Reading a nanobody's interface with the toxin RelE

A methionine projects from a helix of RelE, the toxin of the gammaproteobacterial RelE/RelB toxin-antitoxin system. Its helix and a nearby strand form much of the site for the nanobody studied here. All structures are modelled, and every verdict on binding is a prediction drawn from them rather than a measurement.

Target: MITVAETGPFQKKIATLLSLEERMELISYLAEHPNSGVLIQGSGGIRKLRWARQDSGKRSGIRVIYYFHSDMMPLYLLAAFGKNEKANISAKEKQLLAKAVEELVQFWRKRDEQCLH

Starting nanobody: QWQLVESGGGLVQAGGSLRLSCTASYFTFVISLMGWYRQTAGNEREWVAFITSGGQQNYADSVKGRFTISRDNAKNTVYLQMNSLKPEDTAVYYCATSDLWLKLRVTYWGQGTPVTVSS

Computed backbone of the complex, before any changes:
């Protein structure tokens, strides 16, 4: 099972979109199926997952933006938004997320180098 | 590092009971949410029960009234008391915790403990 890390912005947003039970199901799903989201072109490996809510009511689904590379670092939950809120992230948002991902990858690379010695 | 140690699984006859334990060892966080998932062969992993740091308990409908979750915050341990077990409860049971580390909320998993309920 892949370790899942929720960023601060994701934590705040997901609390407005999903119940705790629904959030735990999403996290469990991604931990088992980390490649299920569609790669966003030009983002440096960021994925978008469509997630259906399971309430008895008629709720729209959500979109989850995350990064997963390999087992050597956690899967990072970066952002979420409702289906009616927007269709996709903007080009500016892609660039900001790609830069944040580069920093995360460098952080984990340095930890591996230190552990090897 | 993040490590969970699970115990208490095994073989039991239908109608029997088991108590699962899970301890966060070797590295202590402020534990805010602990819980159990299970996975049967060929199926998705499903949540079973979770408990907040304040003691709020939540259960999947399939186990309500039969399973009880509890925690000992001083030992970083969560327990799952499973009563009136059915063959349908046969699964690998996974402990999970969700806690804060460097402003991230990190969810990590144990290796699983197998439970077999014979008819």
């Amino acid at each position: 099972m892949i370790t899942v890390a929720e960023t601060g912005p994701f934590q705040k947003k997901i609390a407005t979109l999903l119940s705790l039970e629904e959030r735990m199901e999403l996290i469990s799903y991604l931990a088992e199926h980390p490649n299920s989201g569609v790669l966003i072109q030009g983002s440096g490996g960021i994925r978008k997952l469509r997630w259906a809510r399971q309430d008895s009511g008629k709720r729209s689904g959500i979109r989850v933006i995350y990064y997963f590379h390999s087992d050597m670092m956690p899967l990072y939950l970066l952002a979420a938004f409702g289906k009616n809120e927007k269709a996709n992230i903007s080009a500016k948002e892609k660039q900001l997320l790609a830069k944040a991902v580069e920093e995360l990858v460098q952080f984990w690379r340095k930890r591996d180098e230190q552990c090897l010695h | 590092q993040w490590q969970l140690v699970e115990s208490g699984g095994g073989l039991v006859q239908a109608g029997g009971s088991l108590r699962l334990s899970c301890t966060a060892s070797y590295f202590t966080f402020v534990i805010s949410l602990m819980g159990w998932y299970r996975q049967t062969a060929g199926n998705e992993r499903e949540w079973v029960a979770f408990i907040t740091s304040g003691g709020q308990q939540n259960y999947a409908d399939s186990v309500k009234g039969r399973f009880t979750i509890s925690r000992d915050n001083a030992k970083n341990t969560v327990y799952l008391q499973m009563n009136s077990l059915k063959p349908e409860d046969t699964a690998v049971y996974y402990c999970a915790t969700s806690d804060l580390w460097l402003k991230l909320r990190v969810t990590y998993w144990g290796q699983g403990t197998p439970v077999t309920v014979s008819s």

Numbering is sequential along each chain, not by an antibody scheme. CDR1, CDR2 and CDR3 are the nanobody's variable loops. Each round is compared with the running best, initially the starting design.

In CDR3, Ser98 grazes target Glu6 and Arg23, and Leu100 grazes target Gln11. Do S98T and L100S together hurt or help binding?

Result: They are predicted to hurt greatly. The variant finds no reliable placement, and such faint original contacts do not explain why.

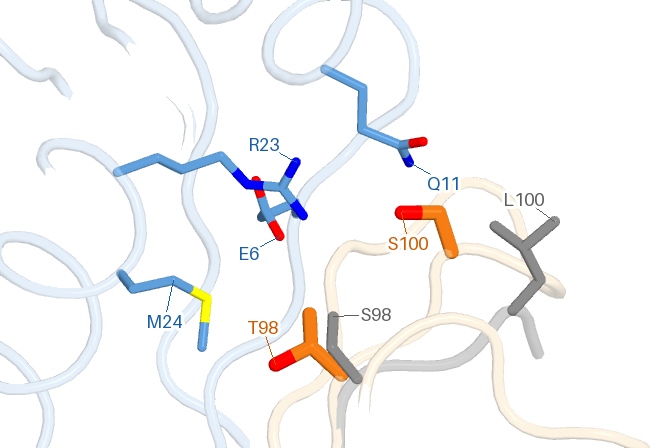
S98T and L100S on the earlier pose, with old side chains gray, new ones orange, and target Glu6, Gln11, Arg23 and Met24 blue. In every panel, a dashed line is a polar contact in that particular model; the text counts only contacts that most of the models share.

Phe50 in CDR2 rests against target Leu20 and Glu21. Arg105 in CDR3 makes a backbone-to-backbone hydrogen bond with target Glu6 and lies against Glu6 and Gln11, near the target's like-charged Arg23. Will the F50H, R105Y variant bind worse?

Result: Yes, much worse by prediction, with no dependable pose. Histidine may cover the target leucine poorly, and tyrosine lacks arginine's charge and flexibility.

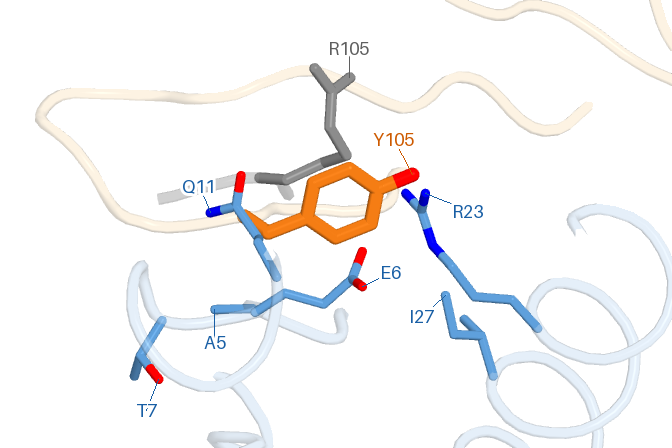
R105Y on the earlier pose, beside target Glu6, Gln11 and Arg23.

Leu33 in CDR1 touches target Leu20 and Met24, while Leu104 in CDR3 touches target Thr7 and Tyr76. Is it true that L33W with L104H would impair recognition?

Result: True, predicted recognition suffers badly. No convincing complex forms, perhaps because rigid rings fit poorly where the leucines sit.

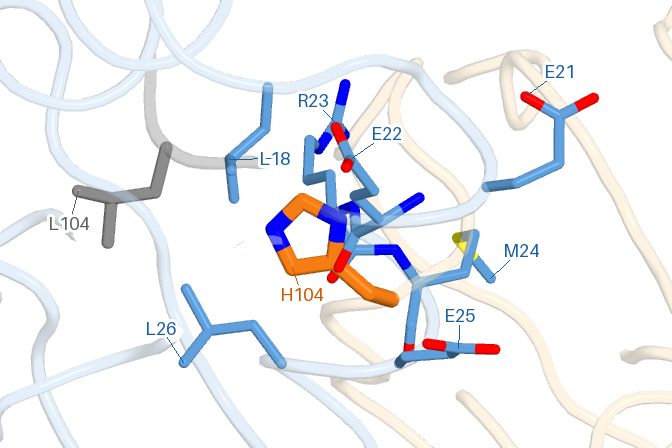
L104H on the earlier pose, with target residues including Glu21, Arg23 and Met24.

The binder's Ser98 and Arg105 both lie by target Glu6, the serine only brushing it. Is binding lower or higher after S98G and R105G?

Result: Far lower, as computed, and the placement is uncertain. Two glycines remove side-chain contact and may leave CDR3 too flexible to pair with the target's strand.

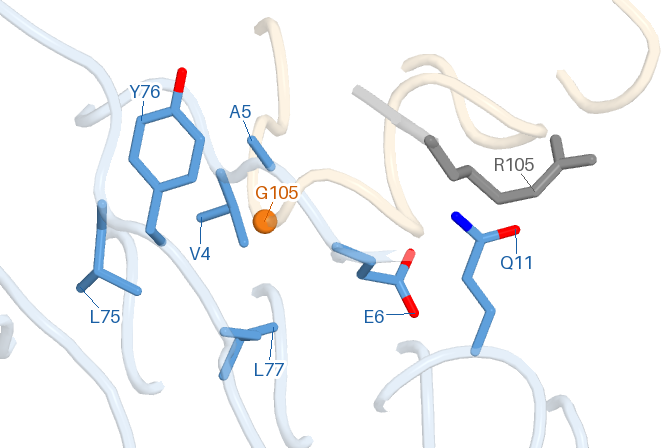
R105G on the earlier pose, near target Val4, Ala5, Glu6 and Gln11.

Along that strand, binder Arg105 meets target Glu6, and its CDR3 neighbour Val106 meets target Ala5. Would R105L with V106W hurt or help?

Result: The pair is expected to hurt severely, leaving no trustworthy pose. Leucine gives up a polar tip, and tryptophan may be too bulky beside the strand.

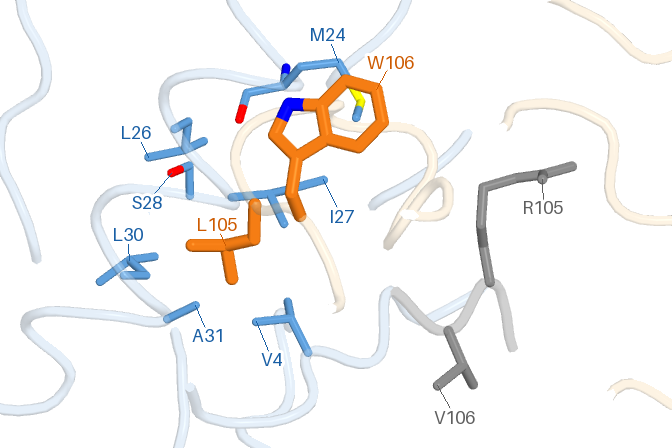
R105L and V106W on the earlier pose, with target Val4, Met24 and Ile27.

Lys103 in CDR3 hydrogen-bonds through its backbone to target Gln11, which binder Arg105 also touches. Is the K103V, R105G variant going to bind worse?

Result: Yes, far worse in the model, with no settled pose. Backbone bonds need no particular side chain, so lost arginine packing or an altered loop shape could be responsible.

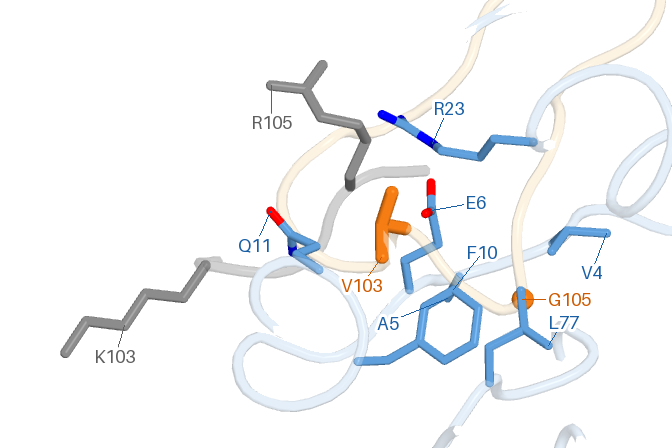
K103V and R105G on the earlier pose, near target Glu6, Phe10 and Gln11.

Binder Ser98 skims target Glu6 and Arg23, and binder Leu104 leans on target Thr7 and Tyr76. S98E with L104W would impair recognition: true?

Result: True, the predicted loss is large. Without a reliable pose, repulsion from target Glu6 and crowding by tryptophan remain only possibilities.

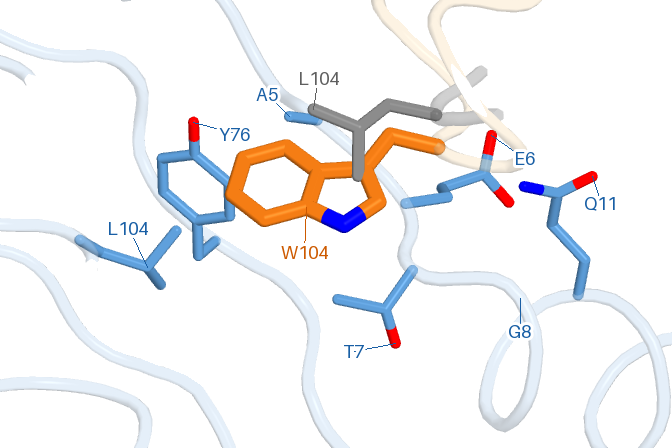
L104W on the earlier pose, among target Thr7, Tyr76 and the target's own Leu104.

Phe29 in CDR1 has no lasting target contact, and Asn58 in CDR2 just reaches target Glu21. Is binding lower or higher after F29G and N58Y?

Result: Higher, by prediction, and both substitutions enter the running best. Tyr58 lies against target Leu20 and Glu21, while Gly29 stays off the interface. Binder Arg105 gains a salt bridge to target Glu6, and binder Leu104 loses touch with target Tyr76. The tyrosine's broad ring plausibly helps by covering more helix, though its effect is not isolated.

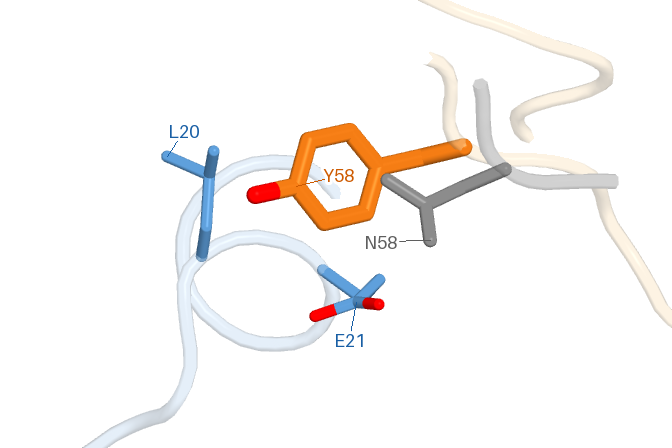
N58Y beside target Leu20 and Glu21.

Binder Phe50 now touches target Leu20, Glu21 and Met24, and binder Arg105 has its salt bridge. Do F50L and R105K hurt or help?

Result: They hurt predicted binding sharply, and no clear pose emerges. Hydrophobicity and charge are preserved, which suggests that the ring's shape, arginine's forked hydrogen-bonding tip, or both matter.

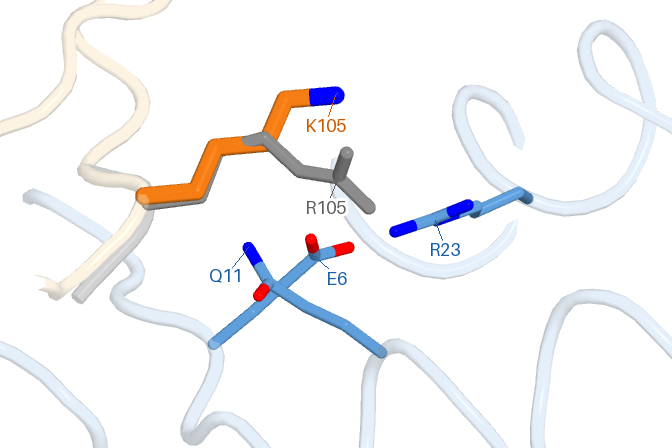
R105K with target Glu6, Gln11 and Arg23.

Binder Tyr58 covers target Leu20 and Glu21 on the helix, while binder Arg105 holds target Glu6 on the strand. Will the Y58S, R105G variant bind worse?

Result: Yes, it is predicted to be much worse and cannot be placed reliably. Shrinking both side chains probably removes support from two parts of the site.

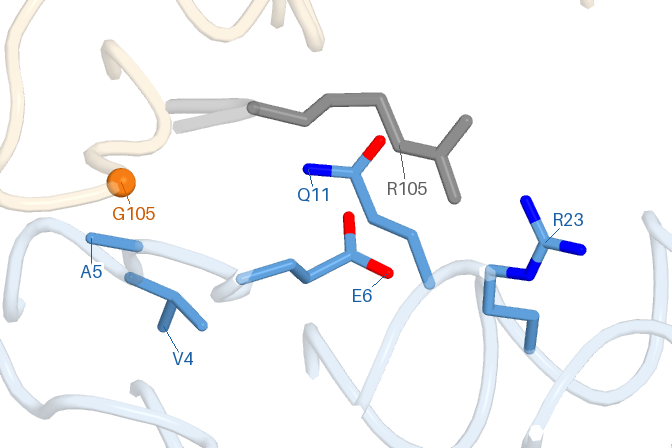
R105G on the earlier pose, near target Glu6, Gln11 and Arg23.

In CDR3, Leu100 brushes target Gln11 and Leu102 rests on target Phe107. Is it true that L100F with L102R would impair recognition?

Result: Not true; predicted recognition improves greatly, and both join the running best. Phe100 still only brushes Gln11, and Arg102 makes no persistent target contact, so the contacts do not explain the gain.

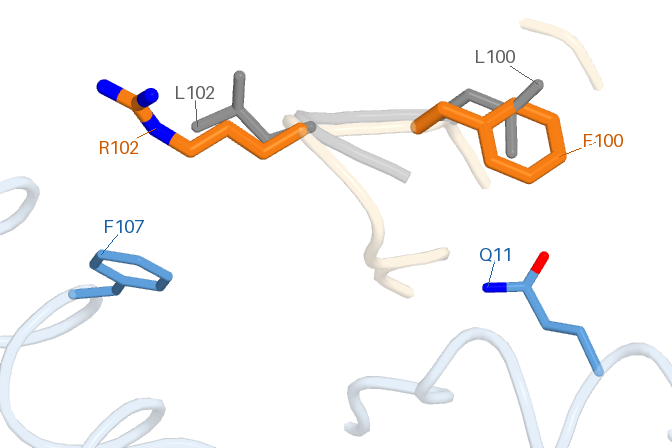
L100F and L102R with target Gln11 and Phe107.

Binder Leu33 now sits against target Met24, and binder Arg105 still bridges to target Glu6. Is binding lower or higher after L33T and R105S?

Result: Much lower in the prediction, with no credible pose. Serine cannot form the salt bridge, and threonine may offer the methionine too little nonpolar surface.

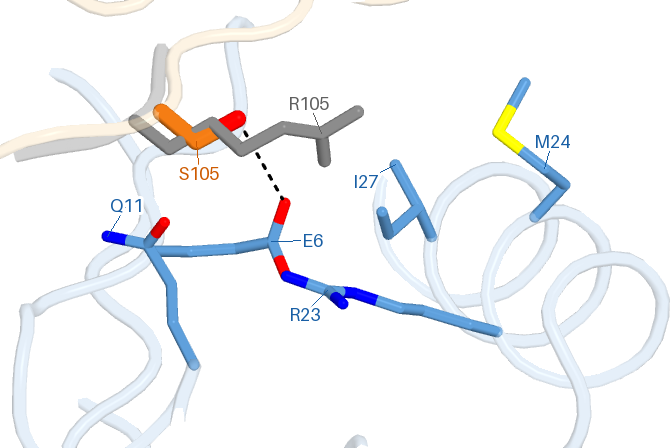
R105S among target Glu6, Gln11, Arg23 and Met24.

Trp101 in CDR3 lies against target Phe107 and Arg111, and binder Leu33 against target Met24. Would L33Y with W101Y hurt or help?

Result: The pair hurts predicted binding. Tyr33 keeps Met24 and Tyr101 keeps Phe107, but the Arg111 contact goes, the pose shifts, and binder Leu104 parts from the target's own Leu104. The smaller ring at 101 may cover too little, or the larger residue at 33 may nudge the binder aside.

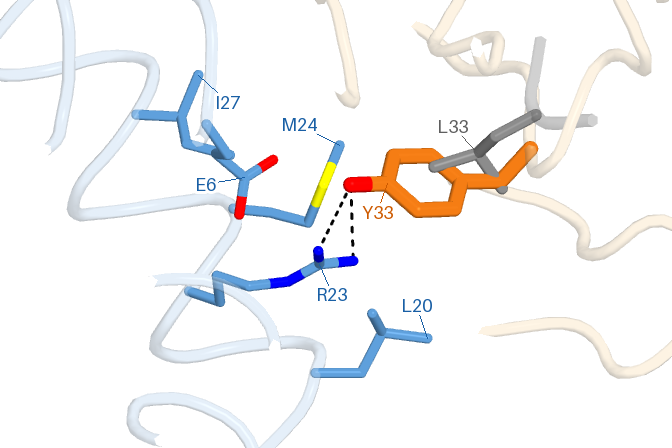
L33Y near target Leu20, Arg23, Met24 and Ile27.

Tyr108 in CDR3 touches target Thr3, a short way from binder Arg105 and its partner, target Glu6. Is the R105E, Y108Q variant going to bind worse?

Result: Yes, far worse, as modelled. The binder adopts another pose, where Glu105 only grazes target Met1 and Gln108 has no stable contact. Repulsion from Glu6 is a plausible contributor.

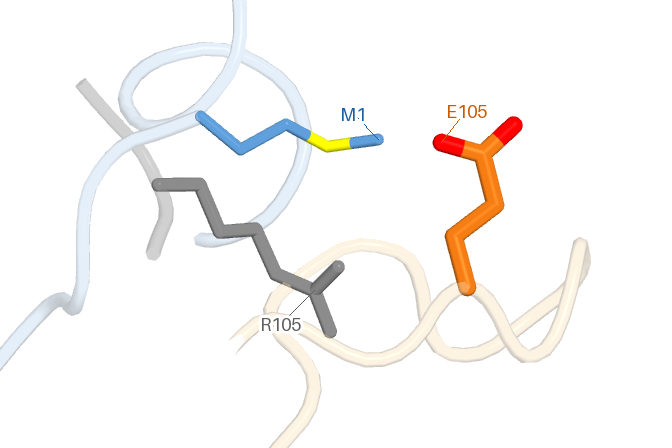
R105E near target Met1, with the old binder laid onto the new pose.

Thr107 in CDR3 pairs its backbone with target Val4 and touches target Ile27, while binder Arg105 pairs with target Glu6. R105S with T107N would impair recognition: true?

Result: True, heavily so by prediction, and the pose is unresolved. Threonine suits an extended backbone better than asparagine, so the strand pairing may weaken just as the salt bridge is removed.

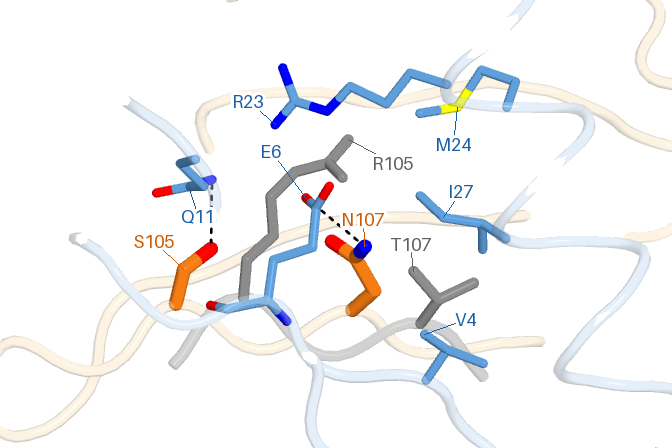
R105S and T107N with target Val4, Glu6 and Ile27.

Binder Tyr58 rests on target Leu20 and Glu21, and the backbone of binder Lys103 bonds to target Gln11. Is binding lower or higher after Y58R and K103N?

Result: Predicted binding is far lower. The nanobody sits differently, and neither new residue keeps a target contact. Arginine might look like a partner for Glu21, but ring packing may be worth more here; the change at 103 could also contribute.

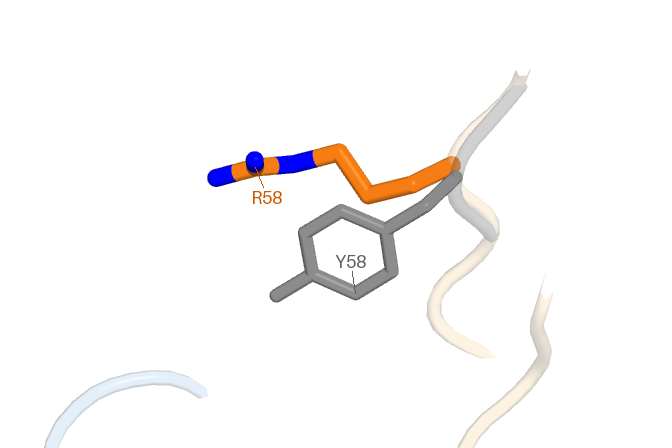
Y58R, with the old binder laid onto the new pose and no target residue close enough to draw.

The best design overall carries F29G, N58Y, L100F and L102R. Its interface is modelled with confidence, and its predicted binding is far better than that of the starting design.

Final nanobody: QWQLVESGGGLVQAGGSLRLSCTASYFTGVISLMGWYRQTAGNEREWVAFITSGGQQYYADSVKGRFTISRDNAKNTVYLQMNSLKPEDTAVYYCATSDFWRKLRVTYWGQGTPVTVSS

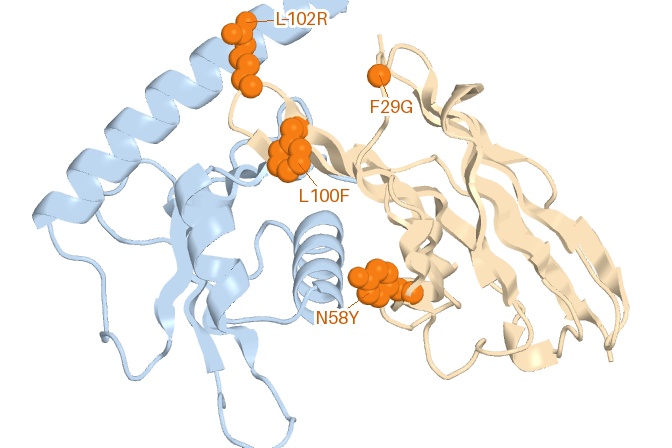
The whole final complex, with the target pale blue, the binder pale orange, and side chains that differ from the start as orange spheres.

What does this target want? Along its strand, the predictions favor a CDR3 that pairs backbones through Arg105 and Thr107, with the arginine also forming a salt bridge to target Glu6. Every variant lacking that arginine fares far worse, even with lysine, although each carries a second substitution.

Over the helix bearing target Leu20, Glu21 and Met24, they favor leucine at binder position 33 and aromatic rings at 50 and 58. Framework residues Tyr37, Trp47 and Trp109 extend this cover, while binder Gln39 and Glu44 hydrogen-bond to target Glu32 and His33. Binder Trp101 suits target Phe107 and Arg111, and binder Leu104 suits target Thr7. The binder's Phe100 and Arg102 are favored as a pair despite making little contact.

With the caution that all substitutions come in pairs, the predictions argue against replacing binder Arg105 or Ser98, giving up the binder's rings at 50 and 58, shrinking its Trp101, or putting rings in place of its leucines at 33 and 104.